Designing a minibinder against a Chitinophaga DUF5004 protein

The target was a DUF5004 domain-containing protein from Chitinophaga.

Target sequence: MTTKNLFHRAGHLCIVLLLMLAGSCKQSEVVVAEAQKDISGDWRISKAVRNGIDITTLADFSQFRIHFTADNKYSLENPLPFVVSKDGSYSLDDPAYPFRLTFTPTGDSAVSTTFNYPVVNGARTIVFSFSPGCSSNTYLYTLQRVQP

Starting binder sequence: NRVQEIIQKYKEFIDLPDEFLDNFKVEARNLFENEGESAKAVEKFIEEVIEEAAKRSKKAKLVKERGKRFLERFKKFAQ

Predicted starting complex, target first:
């Protein structure tokens, strides 16, 4: 066995090993996970629209608060007409891409509402749409986070 | 056209796919729920907006991937 034959066999073995390593280095493409929406915190009404008419200055909305906790509870302070009238639990239908927020008042049936979470003037806002009672009155509340 | 209006309205988020899609969701929901557009028409509009946004974004791959997920969620919502 000549030294040339030994080099050729060693060269082929290295090529095979490199090809196997290259095949082993194939990996699934990593997809960056979508951020989950976290609405926990304290929220105030910054805008109220009733049946398409801005009513923010026609009544005192300044004392209303809704508090969402990280463990999926909510509470109301100084309640106004709203989706629900009692404290309870909440859930997003899909925390990465929420289309609905569901309120479950303690001891009552769940109520779902439309949910939007846009960025306005550099800050996240919550936008709810709801119709209390039997009337065709539709409210749209825009909420801003209360700063600590 | 309407696609260009959306792109211009939310151009500050063109390199922020999550923020872009969250603001765009307001427009897509309005078309479907309030203006009475069919689910298929809104789906096509979503596809067109995502395609145009990806052409302009520094995060084109991420816009496409998250846009696909957003479209899938809209389809489920609109059922």
């Amino acid at each position: 066995m000549t030294t040339k034959n030994l080099f050729h066999r060693a060269g082929h073995l290295c090529i095979v090993l490199l090809l196997m390593l290259a095949g082993s280095c194939k990996q699934s493409e990593v997809v960056v996970a979508e951020a989950q929406k976290d609405i926990s915190g304290d929220w105030r009404i910054s805008k109220a629209v009733r049946n398409g008419i801005d009513i923010t200055t026609l009544a005192d909305f300044s004392q209303f608060r809704i508090h969402f906790t990280a463990d999926n509870k909510y509470s109301l302070e100084n309640p106004l007409p709203f989706v629900v009238s009692k404290d309870g639990s909440y859930s997003l239908d899909d925390p990465a891409y929420p289309f609905r927020l569901t309120f479950t008042p303690t001891g009552d049936s769940a109520v779902s509402t439309t949910f939007n979470y846009p960025v306005v003037n550099g800050a996240r806002t919550i936008v709810f749409s709801f119709s209390p009672g039997c009337s065709s009155n539709t409210y749209l509340y825009t909420l801003q986070r209360v700063q600590p | 056209n309407r696609v260009q209006e959306i792109i211009q309205k939310y151009k500050e988020f063109i390199d922020l796919p999550d923020e872009f899609l969250d603001n765009f969701k307001v427009e897509a929901r309005n078309l479907f729920e309030n203006e009475g557009e069919s689910a298929k028409a809104v789906e096509k509009f979503i596809e067109e907006v995502i395609e145009e946004a990806a052409k302009r974004s520094k995060k084109a791959k991420l816009v496409k991937e998250r846009g696909k997920r957003f479209l899938e969620r809209f389809k489920k919502f609109a059922q």

All structures and outcomes here were predicted by computer, not measured in an assay.

1. Assessed with Asn23Leu and Arg66Asn, the binder was predicted to fall far short of the starting design. In the start, binder Asn23 on helix 2 lay against target Pro118 and hydrogen-bonded to the backbone of target Val119. Binder Arg66 on helix 4 hydrogen-bonded to the target backbone at Val32 and Ala33, rested on target Glu34, and bonded through its own backbone to target Tyr97. The variant could not be placed reliably on the target. Leucine has no polar side-chain group and asparagine lacks arginine's reach, so either replacement could have broken an anchor. Neither was kept.

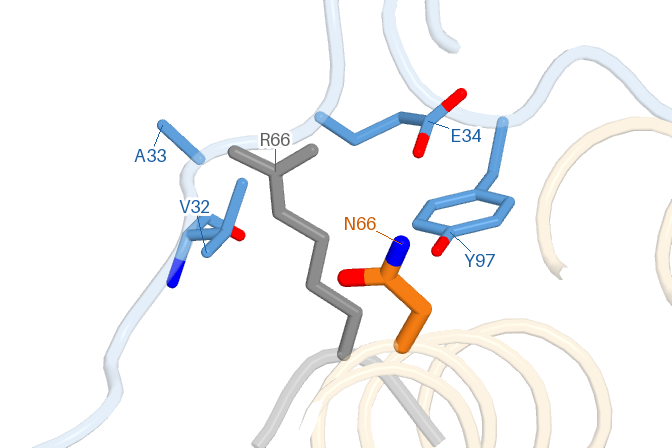
Arg66Asn beside target Val32, Ala33, Glu34 and Tyr97, with the old side chain in gray, the new one in orange and target residues in blue. These views use one predicted model apiece and draw its polar contacts as dashes; the text counts only contacts that most of the models share.

2. Carrying Asn23Met and Arg66Ser, the modelled complex appeared far less stable than the start, which remained the best design so far. Again the binder's position was uncertain. Methionine is flexible but has no amide to offer the backbone of target Val119, and serine was probably too short to reach target Val32 and Ala33. The effects could not be separated.

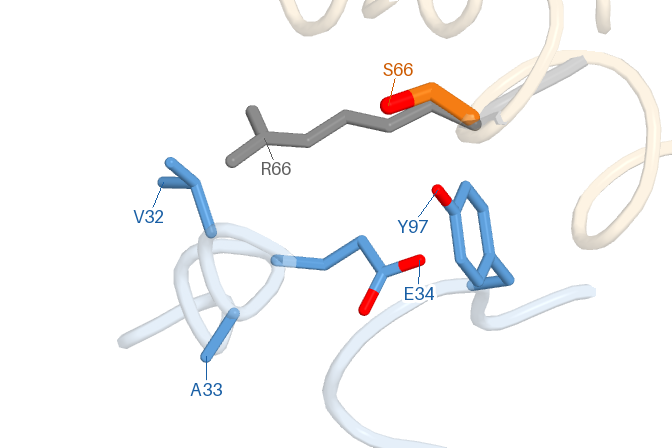
Arg66Ser, with the variant laid onto the earlier design's pose, beside target Val32, Ala33, Glu34 and Tyr97.

3. Under Val26Ile, interaction with the target was predicted to be essentially unaffected. On helix 2, valine and isoleucine both sat against target Asn116 and Pro118, and binder Leu21 gained a contact with target Tyr97. The site seemed to accept a slightly larger branched hydrophobic residue without rewarding it, and Val26 stayed.

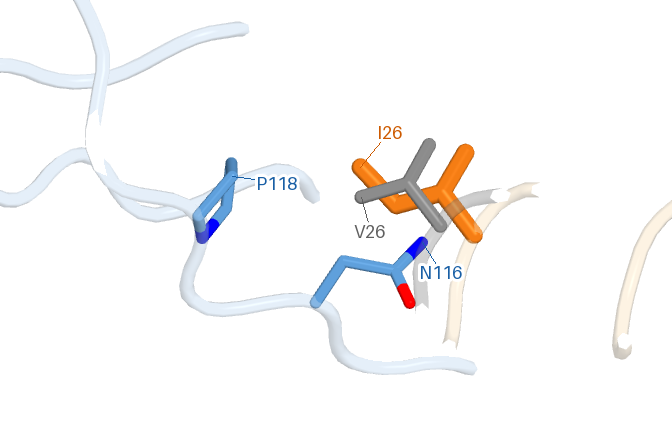
Val26Ile beside target Asn116 and Pro118.

4. Relative to the best design so far, Asp22Gln with Phe77Leu greatly weakened the predicted association. Binder Asp22 on helix 2 had formed salt bridges with target Lys37 and Arg124, while binder Phe77 on helix 4 had covered target Phe99 and Arg100. No dependable arrangement emerged for the variant. Glutamine removed the negative charge and leucine the broad aromatic face, and either loss might have mattered. The pair was dropped.

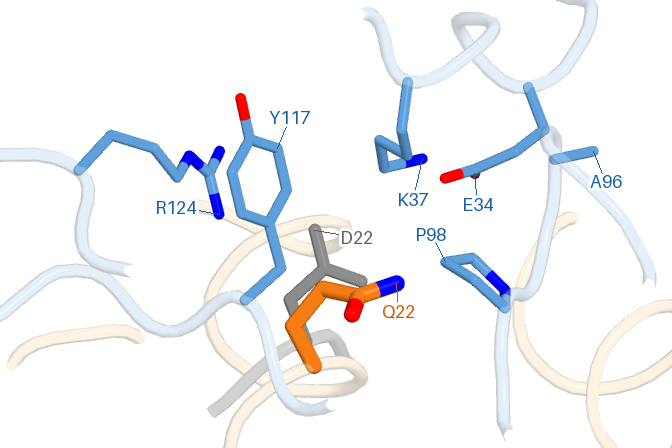
Asp22Gln with nearby target residues, including Lys37, Tyr117 and Arg124.

5. For the binder in complex with the target, Asn23Trp with Arg66Trp was predicted to be a strongly affinity-reducing change. The new contacts could not be read because the binder had no trustworthy placement. Both original side chains had hydrogen-bonded to the target backbone, and bulky indole rings may have been unable to match that geometry. The start was retained.

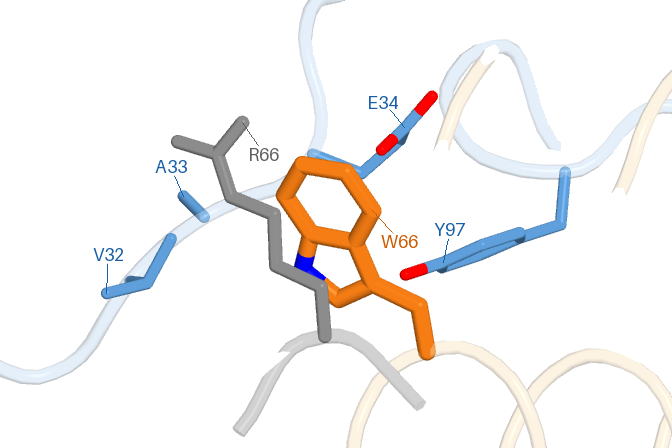
Arg66Trp beside target Val32, Ala33, Glu34 and Tyr97.

6. Assessed with Asn23Val and Arg69His, the binder was predicted to underperform the best design so far by a wide margin. Binder Arg69 on helix 4 had lain against target Glu34 and Tyr97 and formed a salt bridge with the glutamate. The variant did not dock convincingly. Valine could not supply the side-chain hydrogen bond of Asn23, and histidine is usually uncharged, but this design alone could not apportion the loss. It was set aside.

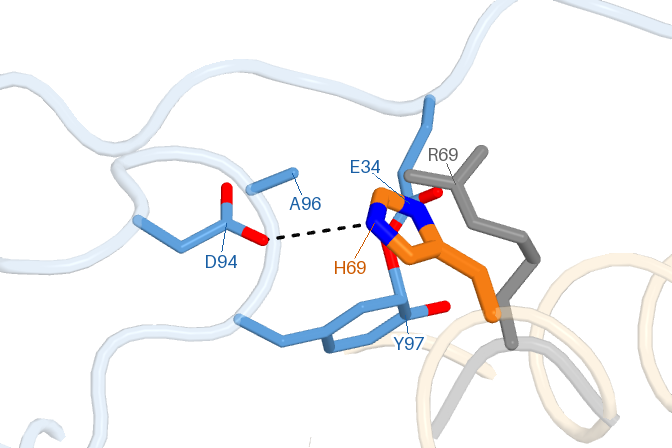
Arg69His beside target Glu34, Asp94, Ala96 and Tyr97.

7. Carrying Glu33Tyr and Lys61His, the computed complex appeared less stable than the best design so far. On helix 2, binder Glu33 had only grazed target Thr114, and the tyrosine only brushed target Arg100. Position 61 on helix 4 made no consistent target contact with either side chain. The contacts did not explain the decline, and neither replacement was kept.

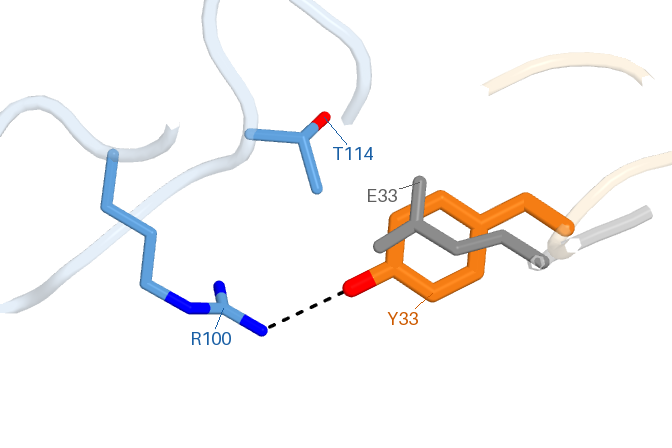
Glu33Tyr beside target Arg100 and Thr114.

8. Under Arg66His and Arg69His together, interaction with the target was predicted to be favoured, and this became the best design so far. Binder His66 kept the hydrogen bond to the backbone of target Val32 and the contact with target Glu34, but gave up the bonds to target Ala33 and Tyr97. Binder His69 still lay against target Glu34 and Tyr97, with a hydrogen bond in place of the salt bridge. Elsewhere, binder Asp18 gained a hydrogen bond to the backbone of target Ala35, and binder Leu21 met target Tyr97. Compact polar rings may have let the helices settle better, though neither histidine could be credited alone. Because His69 was acceptable here, Asn23Val became the likelier cause of the loss in design 6.

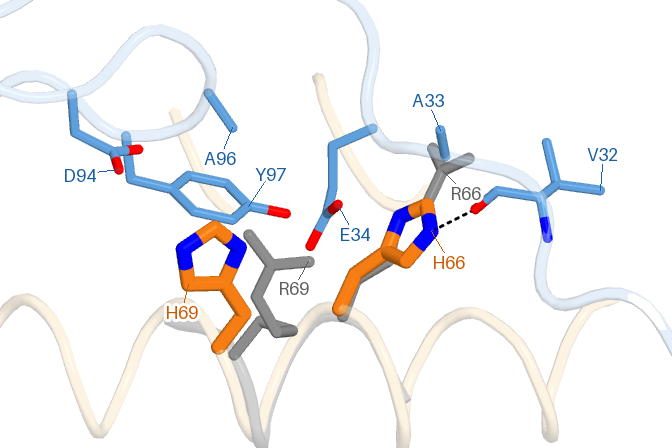
Arg66His and Arg69His with target Val32, Ala33, Glu34, Asp94, Ala96 and Tyr97.

9. Relative to the best design so far, Ala28Val strengthened the predicted association and was carried forward with the histidines. Neither alanine nor valine at this helix 2 position made a lasting contact with the target, so the interface offered no direct explanation. The larger side chain might have improved packing within the binder, but that remained conjecture.

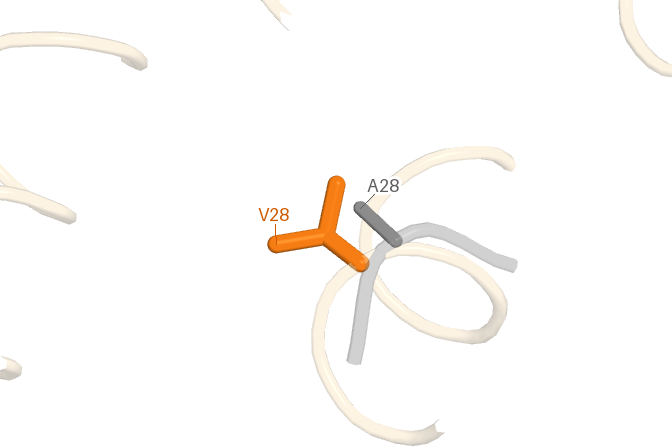
Ala28Val, with no target residue close enough to be drawn.

10. For the binder on its target, His66Gln was computed to be an affinity-reducing change. Glutamine still touched target Glu34 but lacked the hydrogen bond to the backbone of target Val32. Binder Leu62 also lost its contact with that valine, and binder Asp18 and Arg29 lost hydrogen bonds to the target backbone at Ala35 and Phe115, respectively. New salt bridges from binder Asp18 to target Lys37 and Arg124 evidently did not compensate. His66, which may have helped hold the target loop around Val32 in place, was retained.

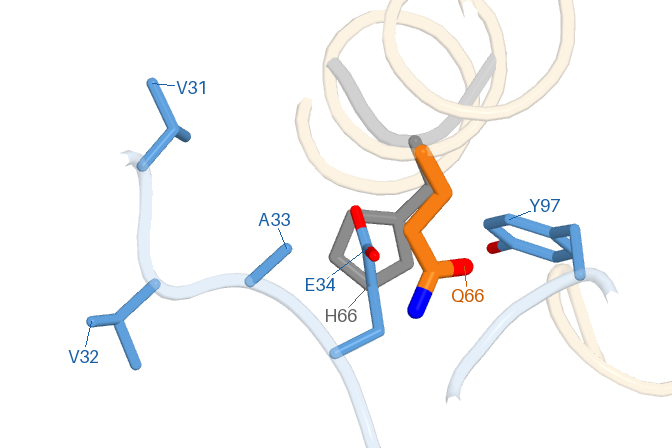
His66Gln beside target Val31, Val32, Ala33, Glu34 and Tyr97.

11. Assessed with Asn23Tyr and Arg73Asn, the binder was predicted to perform far below the best design so far. Binder Arg73 on helix 4 had formed salt bridges with target Asp93 and Asp94 while lying along target Tyr97 and Phe99, a setting suited to a long side chain with a positive tip. Asparagine offered neither feature. However, the variant's placement was unresolved, and every earlier design lacking Asn23 had also fared very poorly, so the cost of losing Arg73 itself was unknown. Both original residues stayed.

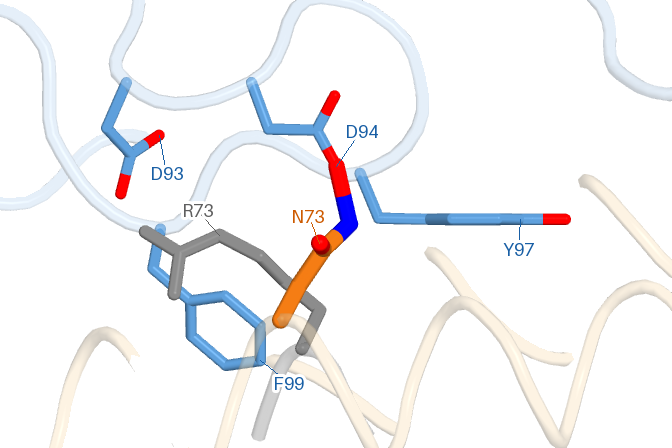
Arg73Asn beside target Asp93, Asp94, Tyr97 and Phe99.

12. Carrying Val26Arg, the modelled complex appeared far less stable than the best design so far. Arginine still met target Asn116 and Pro118, so its contact partners alone did not account for the drop. Since isoleucine had been tolerated, the site probably suited a compact nonpolar residue, whereas arginine may have crowded it or partly buried an unpaired charge. Val26 was kept.

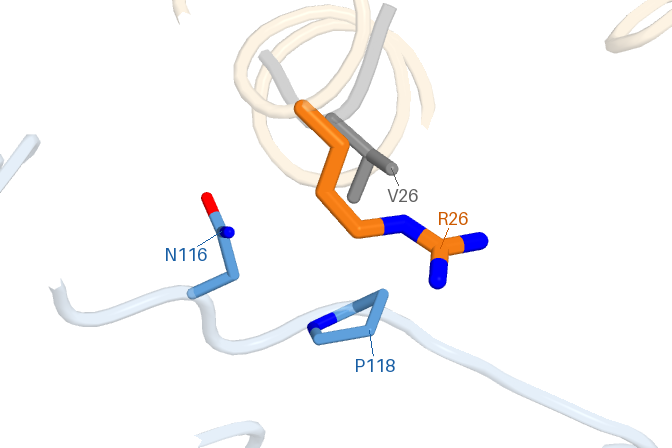
Val26Arg beside target Asn116 and Pro118.

13. Under Leu62Trp, interaction with the target was predicted to be disfavoured. On helix 4, leucine and tryptophan both rested on target Val32, and no lost contact explained the result. The large, rigid ring found no additional partner and may have fitted this small hydrophobic spot less comfortably. Leu62 stayed.

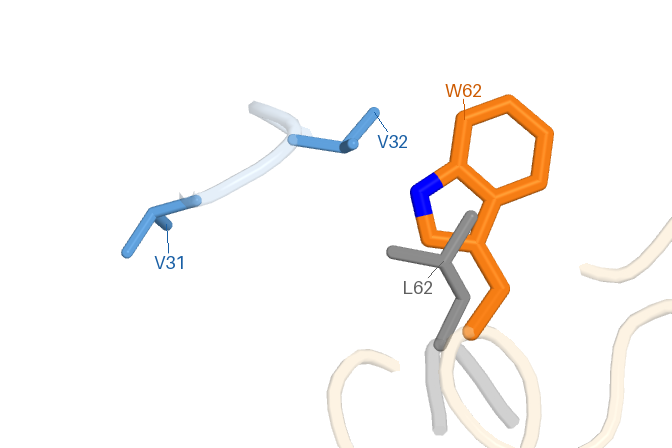
Leu62Trp beside target Val31 and Val32.

14. Relative to the best design so far, His66Lys weakened the predicted association and was not kept. Where histidine had bonded to the backbone of target Val32 and rested on target Glu34, lysine only skimmed the target loop from Val32 to Ala35 and target Tyr97. As with glutamine, binder Asp18 lost its bond to target Ala35 and binder Leu62 parted from target Val32, although binder Arg73 gained a hydrogen bond to the backbone of target Asp93. A well-placed hydrogen bond seemed to matter more at position 66 than a positive charge.

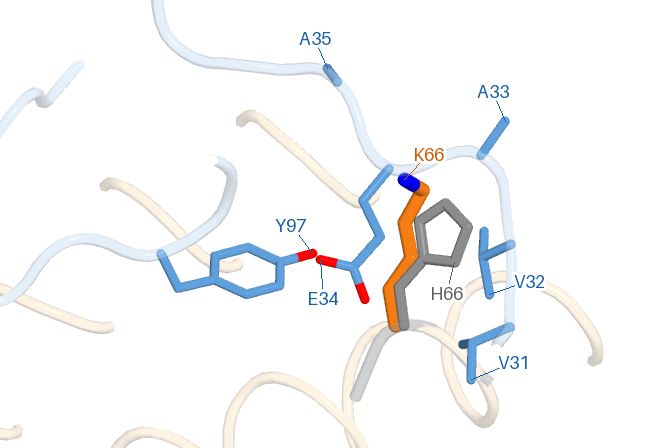
His66Lys beside target Val31 through Ala35 and Tyr97.

15. For the binder in complex with the target, Lys25Ala with Arg29Ile was predicted to be a strongly affinity-enhancing change, and both were carried forward. On helix 2, binder Lys25 had hydrogen-bonded to target Asn116 and the target backbone at Pro98 and Phe115, and binder Arg29 to the target backbone at Phe99 and Phe115. Those bonds disappeared, yet Ala25 still touched target Phe99, and Ile29 lay against target Phe99 and Thr114. Binder Glu33 now rested on and hydrogen-bonded to target Thr114, and binder His66 gained a bond to target Tyr97, while binder Arg73 lost its salt bridge with target Asp93. Long, charged side chains are costly to immobilize and strip of water, so smaller nonpolar ones plausibly suited the surroundings of target Phe99 better. The gain could be assigned only to the pair.

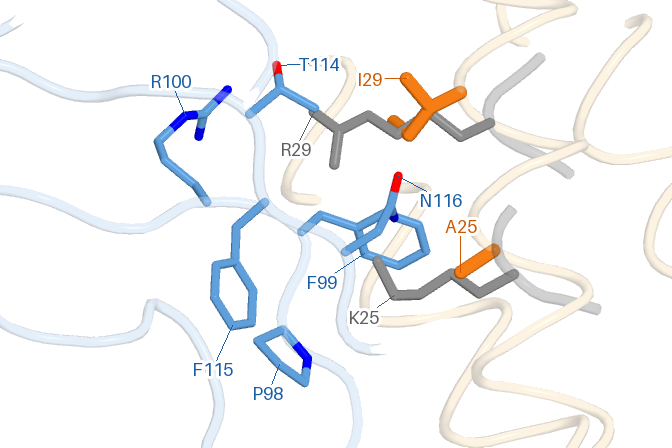
Lys25Ala and Arg29Ile with target Pro98, Phe99, Arg100, Thr114, Phe115 and Asn116.

16. Assessed with Asp22Leu, the binder was predicted to underperform the best design so far. Leucine touched target Lys37 but could not reproduce the aspartate's salt bridges with target Lys37 and Arg124. Binder Glu19 took up a salt bridge with that arginine while leaving target Val119, and binder Asp18 no longer nestled against target Ala35. Consistent with design 4, this basic patch appeared to prefer a negative charge at binder position 22, and Asp22 was retained.

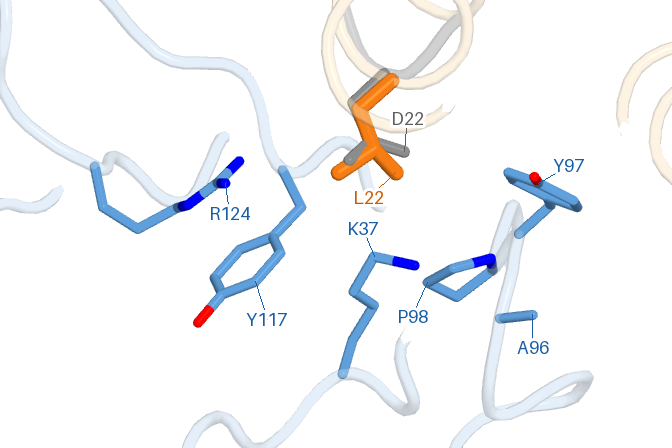
Asp22Leu with nearby target residues, including Lys37, Tyr117 and Arg124.

The best design overall was design 15, which carried Lys25Ala, Ala28Val, Arg29Ile, Arg66His and Arg69His. It was predicted to bind far better than the start, and its interface was modelled with confidence.

Final binder sequence: NRVQEIIQKYKEFIDLPDEFLDNFAVEVINLFENEGESAKAVEKFIEEVIEEAAKRSKKAKLVKEHGKHFLERFKKFAQ

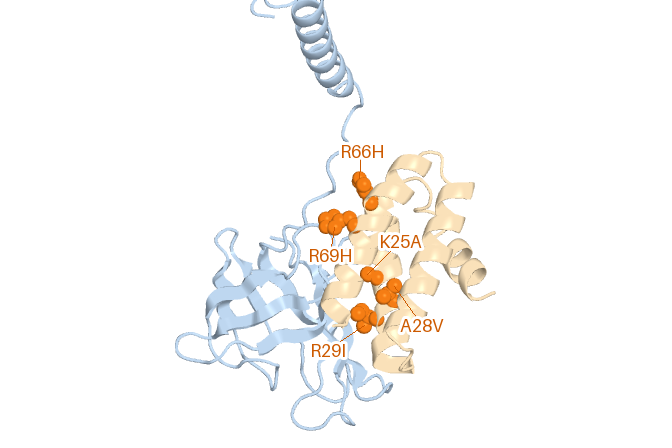
The whole final complex, with the target in pale blue, the binder in pale orange and the side chains that differ from the start as orange spheres.

The predictions favoured a binder whose helices 2 and 4 surrounded the target loop residues Tyr97 and Phe99 with largely nonpolar side chains. Binder Leu21, Ala25, Ile29, Phe70, Phe74 and Phe77 formed that surface, although Leu21, Phe70 and Phe74 were never varied. Nearby, binder position 26 suited valine or isoleucine against target Asn116 and Pro118. Leucine was preferred to tryptophan at binder position 62, and valine to alanine at position 28, which had no regular target partner.

Around this core, the predictions favoured specific polar partners: binder Asp22 for target Lys37 and Arg124, and binder histidines at 66 and 69 for the target loop containing Val32 and Glu34. They also supported keeping binder Asn23 for the backbone of target Val119 and binder Arg73 for target Asp93 and Asp94, although these were replaced only alongside other residues. The binder changes they argued against were arginine at 26, loss of the acid at 22, glutamine or lysine at 66, tyrosine at 33 combined with histidine at 61, and every pair that put a hydrophobic or aromatic residue at 23.